# Side-chain changes in a nanobody modelled against a lytic transglycosylase domain

A tryptophan in one of the target's helices, with a glutamate and an asparagine nearby, marks the site examined here. The target is a lytic transglycosylase domain-containing protein from *Candidatus* Megaera polyxenophila, and the binder is a nanobody. Every structure and outcome is a computational prediction, not a laboratory result.

Target sequence: MGFLVLLCAHYANADETELIPLKNELKALITEQEELHKIPSGLLLAIATVESGSKPYALNIQGKSLIGSNKREAVALIHEALAEGITNIDVGVMQLNVKWHRENFGSIEEMLEPKKNIEYAAGFLLKLYKKYGDWHKAVRFYHSSTAEYYRKYSRKITLAWIGV

Starting nanobody: DVQLQESGGGLVQAGGSLRLSCAASGSIDFDFGAGWWRQAPGKEREFVARIIFSDSILLADSVKGRFTISIDSAENTLALQMNRLKPEDTAVYYCFATEMGTYWGQGTQVTVSS

A model of the two together, with the target as the first chain:
Amino acid sequence: MGFLVLLCAHYANADETELIPLKNELKALITEQEELHKIPSGLLLAIATVESGSKPYALNIQGKSLIGSNKREAVALIHEALAEGITNIDVGVMQLNVKWHRENFGSIEEMLEPKKNIEYAAGFLLKLYKKYGDWHKAVRFYHSSTAEYYRKYSRKITLAWIGV
Amino acid sequence: DVQLQESGGGLVQAGGSLRLSCAASGSIDFDFGAGWWRQAPGKEREFVARIIFSDSILLADSVKGRFTISIDSAENTLALQMNRLKPEDTAVYYCFATEMGTYWGQGTQVTVSS
Repeated sequence: MGFLVLLCAHYANADETELIPLKNELKALITEQEELHKIPSGLLLAIATVESGSKPYALNIQGKSLIGSNKREAVALIHEALAEGITNIDVGVMQLNVKWHRENFGSIEEMLEPKKNIEYAAGFLLKLYKKYGDWHKAVRFYHSSTAEYYRKYSRKITLAWIGV
Repeated sequence: DVQLQESGGGLVQAGGSLRLSCAASGSIDFDFGAGWWRQAPGKEREFVARIIFSDSILLADSVKGRFTISIDSAENTLALQMNRLKPEDTAVYYCFATEMGTYWGQGTQVTVSS
């Protein structure tokens, strides 16, 4: 094996910082999912608004709200928390919880990806609706907290949904 | 109270096939989300495949074209068909199901000899 030049060139690419997707693009993705799954118009958008303000790199790590400046930073924060044994982590636009949903993604990066995050959340909300037969119950169970959290969460979603 | 049990593992020659099955006891509904992770000795668990919401399938890049995941709703069983197996596929395979939490099987050994 030849001598490998381990001191790599300093052509570090412009960092992998992706511009946060335009809010209009996220709204369009969410609206598309609402139509595809016959979710009441604006309901999934209301959830995104309440959960993250529709911010793709929003995190909640064991109750602490954080926003990554880019995808790479957000991924690093998640991995750091996982290395410490923390699994109560809400990820991305739709605030998908790692403890509940991680196994359905190939990677944390995929879970954070706005399109994948939104598509999964839409399917999850629809499945909750099919199980409970009621959109209010589906919303209530989306975040899966105590009964008091359910009432507060459901009220916030309802207010956001009607555009107050 | 809820248990998942894998079966179908074993020793197989490279290029061969195995079909893993996962059966659930109790009220587990594979239709929310179910799939397979694997762990080779000395390595972290890695994602293999999942199916969510009855029909949305994701496969790891390393197994695309070789593995197929399915649910038999009548039998309430999850299956992983593994074709063209490679020594790199040697691992303990764990099924999982998600509903209001994640349930794991105990694992089944797959060994692919060269």

Numbering is sequential along each chain, not by an antibody scheme. Each step changes one binder residue in the current lead, initially the starting nanobody, and is compared with that lead.

## 1. Thr102His

The Thr102His variant is predicted to be less able to bind the target. In the lead, this CDR3 threonine lies against the target's Glu103 and hydrogen-bonds to it. Histidine yields no reliable model of the complex, perhaps because its ring is too bulky here. Threonine stays.

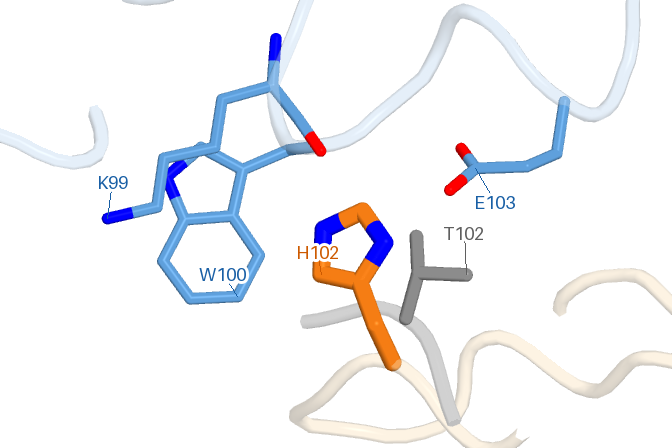
Thr102His near the target's Lys99, Trp100 and Glu103, with the old side chain gray, the new one orange and target residues blue. Here and below, any dashes link polar atoms that lie close in one sampled model; only those that persist from model to model count as bonds in the text.

## 2. Arg50Asn

Arg50Asn is computed to be unfavorable for binding. Arg50, in CDR2, rests on the target's Asn104 and hydrogen-bonds to its backbone. Asparagine can also donate hydrogen bonds but is probably too short to reach, and the variant's placement is uncertain. The change is dropped.

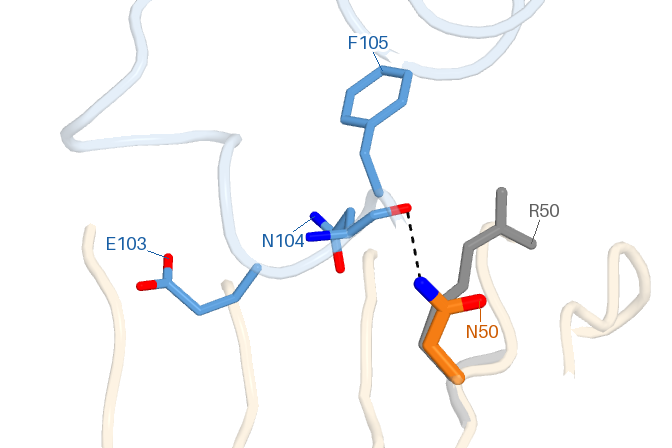
Arg50Asn beside the target's Glu103, Asn104 and Phe105.

## 3. Arg50Leu

The predicted effect of Arg50Leu is a decrease in binding. Leucine's side chain cannot hydrogen-bond to the backbone of the target's Asn104, and again no dependable pose emerges. Both replacements suggest that the position needs length combined with a polar tip, so arginine is retained.

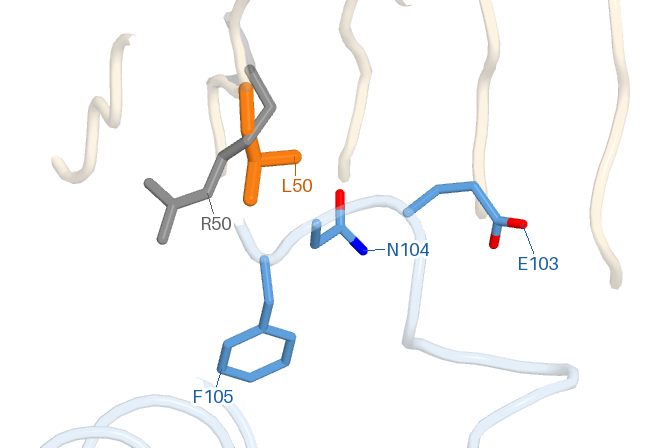
Arg50Leu laid onto the earlier design's pose, with the target's Glu103, Asn104 and Phe105.

## 4. Thr98Pro

The Thr98Pro variant is expected to be far less able to bind. Thr98, in CDR3, hydrogen-bonds to the target's Asn104. Proline has no hydroxyl and also constrains the backbone, either of which could explain why the complex cannot be modelled with confidence. The lead is unchanged.

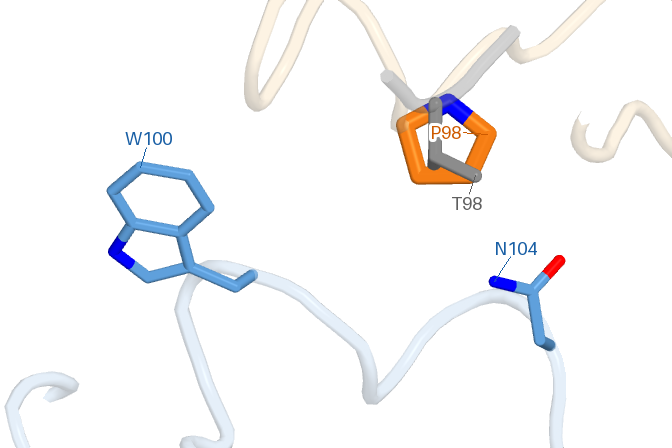
Thr98Pro laid onto the earlier design's pose, with the target's Trp100 and Asn104.

## 5. Met100Leu

Met100Leu is predicted to be roughly neutral for binding. The CDR3 methionine sits against the target's Trp100, whereas leucine only grazes Trp100, Leu128 and Tyr132. Loosening this contact costs little, which suggests that it contributes little. The change is not adopted.

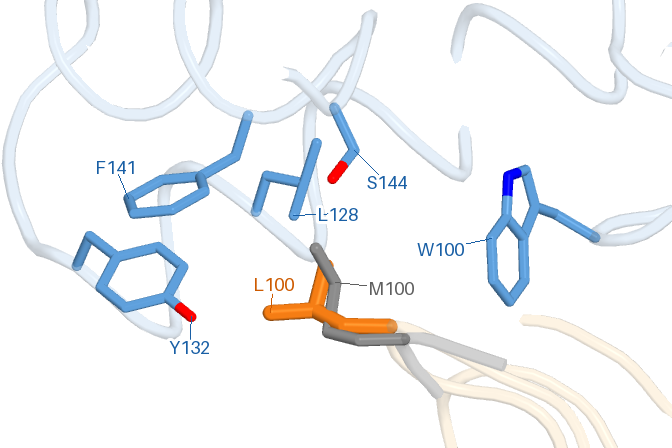
Met100Leu among the target's Trp100, Leu128, Tyr132, Phe141 and Ser144.

## 6. Ile52Tyr

For Ile52Tyr, the modelled change in binding is a decrease. Ile52, in CDR2, nestles against the target's Asn104 and Tyr120. The tyrosine variant has no well-defined pose, and its ring may need more room than these neighbors allow. Isoleucine remains in the lead.

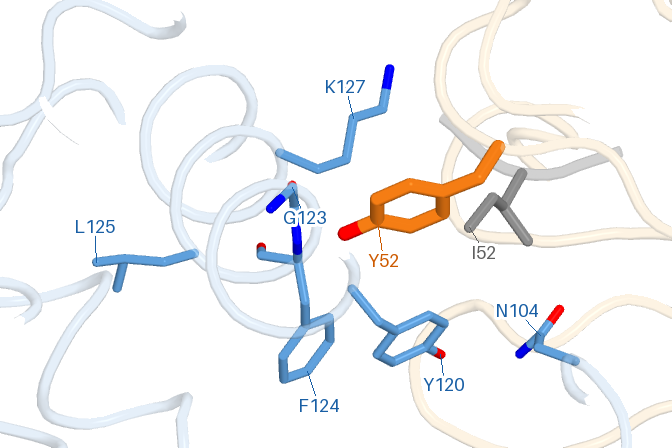
Ile52Tyr with the target's Asn104, Tyr120, Gly123, Phe124, Leu125 and Lys127.

## 7. Met100Gly

The Met100Gly variant is predicted to be better able to bind the target. Without the methionine side chain, this CDR3 position only brushes the target's Trp100, and the gains appear elsewhere. The binder's Asp29 and Asp31 form salt bridges with the target's Lys127, and its Phe96 now contacts the target's Asn104.

Leucine at this position made little difference, so removing bulk or adding flexibility may be what lets the loops settle more favorably. This variant becomes the current lead.

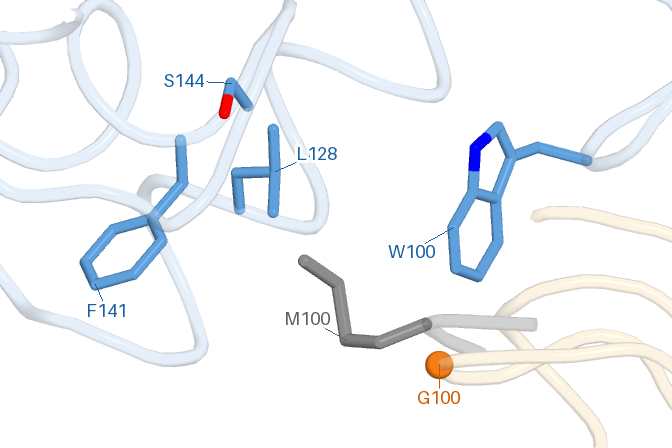
Met100Gly with the target's Trp100, Leu128, Phe141 and Ser144.

## 8. Asp29Pro

Asp29Pro is computed to be unfavorable for binding in the current lead. Asp29, in CDR1, pairs with the target's Lys127. Proline removes the charge and stiffens the loop, but the variant's pose is too uncertain to show whether either effect is responsible. The lead keeps aspartate.

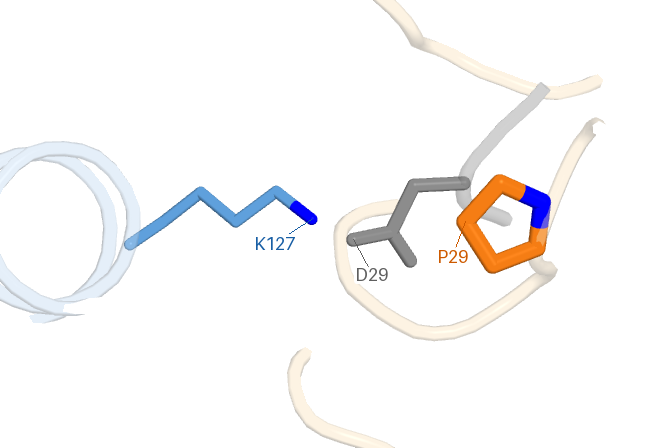
Asp29Pro near the target's Lys127.

## 9. Ile52Leu

The predicted effect of Ile52Leu is an increase in binding. Isoleucine touches the target's Asn104 and Tyr120, while leucine keeps only Tyr120, so the contacts alone do not explain the gain. Leucine branches farther from the backbone and may fit the target's aromatic ring more comfortably, without the bulk of tyrosine. The current lead now carries Met100Gly and Ile52Leu.

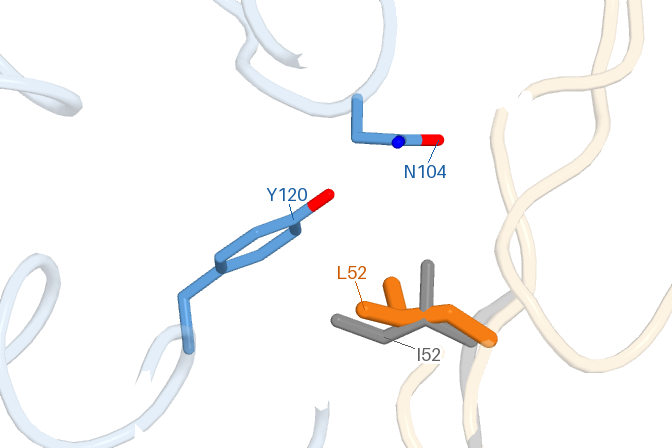
Ile52Leu beside the target's Asn104 and Tyr120.

## 10. Phe32Tyr

The Phe32Tyr variant is expected to be much less able to bind. Phe32, in CDR1, lies along a target helix, against Phe124, Lys127, Leu128 and Lys131. Tyrosine adds only a hydroxyl, yet no credible pose results. The patch may lack either room or a hydrogen-bond partner for that group. Phenylalanine stays.

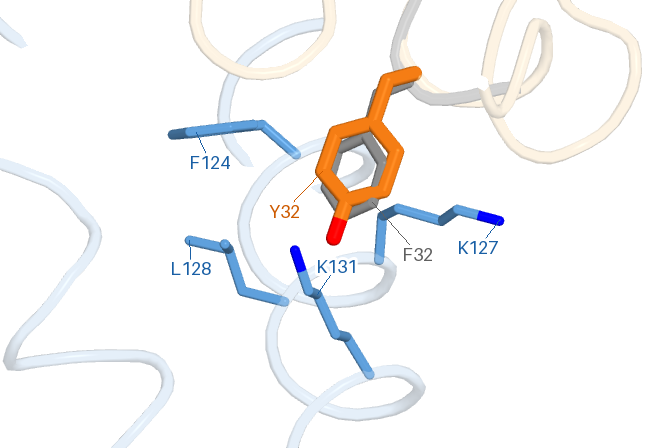
Phe32Tyr with the target's Phe124, Lys127, Leu128 and Lys131.

## 11. Phe32Lys

Phe32Lys is predicted to be strongly unfavorable for binding. It replaces the ring that covers the target's Phe124 and Leu128 with a positive charge, close to the target's Lys127 and Lys131. The complex again lacks a reliable model. Together with the tyrosine result, this points to a need for a nonpolar side chain, and the change is dropped.

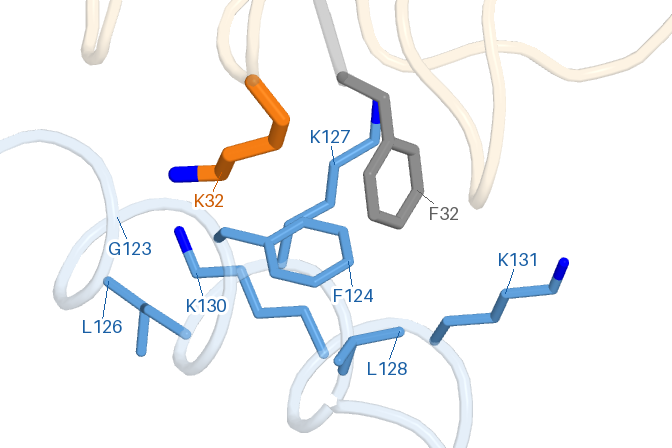
Phe32Lys with the target's Gly123, Phe124, Leu126, Lys127, Leu128, Lys130 and Lys131.

## 12. Thr98Met

For Thr98Met, the computed change in binding is a large decrease. Methionine is longer than the CDR3 threonine and cannot reproduce its hydroxyl's bond to the target's Asn104, and the variant cannot be placed with confidence. Proline also lacks that group, making the lost hydrogen bond a plausible common cause. Threonine is retained.

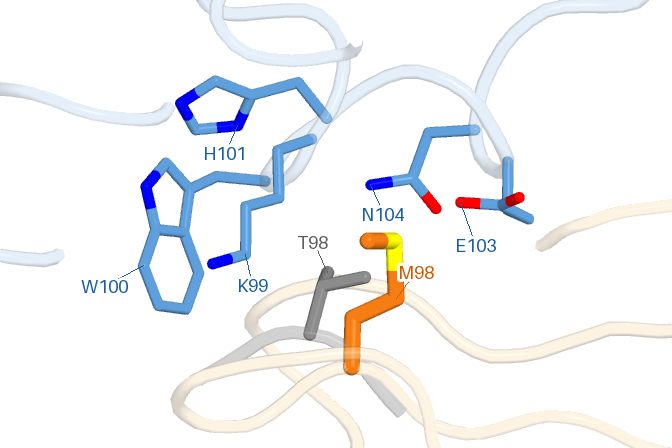
Thr98Met with the target's Lys99, Trp100, His101, Glu103 and Asn104.

## 13. Glu99Tyr

The Glu99Tyr variant is predicted to be less able to bind the target. Glu99, in CDR3, forms a salt bridge with the target's Lys131. Tyrosine instead lies against that lysine and hydrogen-bonds to it. Elsewhere, the binder's Leu52 gains contact with the target's Asn104, and its Asp29 loses the salt bridge to Lys127. Charge pairing appears to serve better at position 99 than a neutral contact, and glutamate stays.

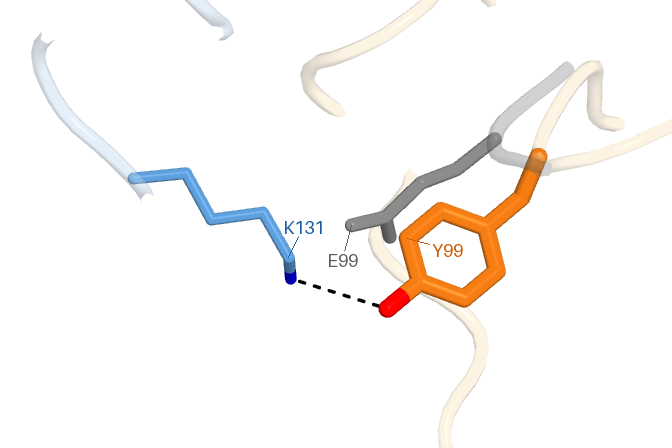
Glu99Tyr beside the target's Lys131.

## 14. Thr102Lys

Thr102Lys is modelled as unfavorable for binding. In the current lead, this CDR3 threonine rests on the target's Glu103 and hydrogen-bonds to the backbone of the target's Lys99. Lysine preserves both interactions and adds a salt bridge with Glu103, so the contacts do not account for the decline. As with histidine, a larger side chain may simply fit less well. The lead is unchanged.

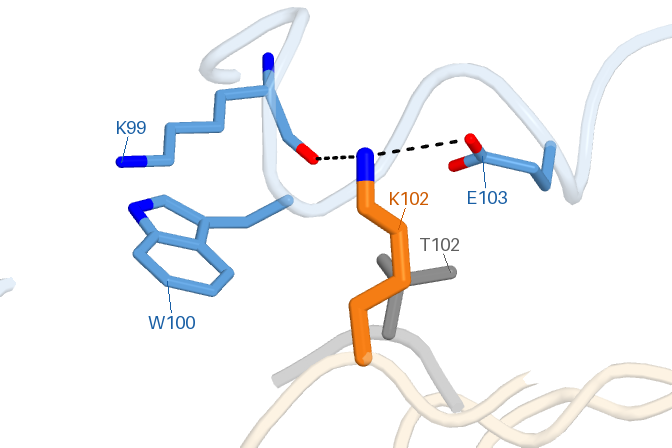
Thr102Lys with the target's Lys99, Trp100 and Glu103.

## 15. Asp29Pro

The predicted effect of Asp29Pro, made this time with Leu52 present, is a large increase in binding. The CDR1 aspartate's salt bridge to the target's Lys127 disappears, and proline makes no persistent contact with the target. The binder's Phe32 shifts from the target's Leu128 and Lys131 toward Tyr120 and Gly123. The binder's Phe53 gains the target's Leu126, while its Trp37 loses the target's Arg102.

Proline may shape CDR1 so that the aromatic side chains sit better on the helix. The same change was unfavorable in step 8, where the sequence differed only in having Ile52, so its predicted benefit appears to depend on Leu52. The change is kept.

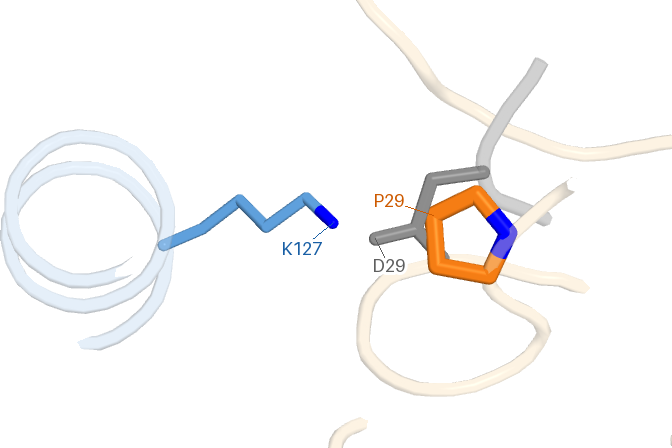
Asp29Pro near the target's Lys127.

## The resulting design

The best design combines Asp29Pro, Ile52Leu and Met100Gly. It is predicted to bind far better than the starting nanobody, although confidence in its modelled interface is moderate.

Final nanobody: DVQLQESGGGLVQAGGSLRLSCAASGSIPFDFGAGWWRQAPGKEREFVARILFSDSILLADSVKGRFTISIDSAENTLALQMNRLKPEDTAVYYCFATEGGTYWGQGTQVTVSS

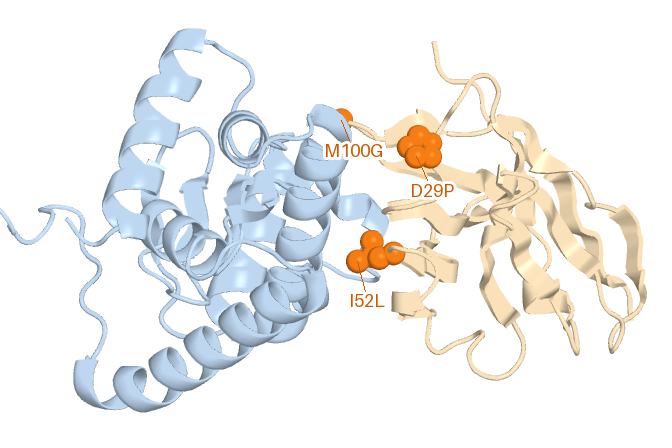
The whole final complex, with the target pale blue, the binder pale orange and side chains that differ from the start as orange spheres.

## What the predictions favor at this site

The target's Glu103 and Asn104 form a polar anchor. The predictions favor a long hydrogen-bond donor at binder position 50, arginine, and small hydroxyl-bearing threonines at 98 and 102. The binder's Trp37, Phe96 and Trp104 surround this anchor, and its Phe47 and Leu58 cover the target's Phe105, though none of these was varied.

The target helix from Tyr120 to Lys131 favors nonpolar cover bordered by negative charge. The binder's Phe32, Leu52 and Phe53 supply the cover, Asp31 pairs with the target's Lys127, and Glu99 pairs with Lys127 and Lys131. Positions with little direct contact also matter: glycine is favored at binder position 100, and proline at 29 when Leu52 is present.

The predictions argue against polar or charged groups at binder position 32, shorter side chains at 50, a bulky ring at 52, loss of the hydroxyl at 98, loss of the charge at 99, and larger side chains at 102, even one that adds a salt bridge.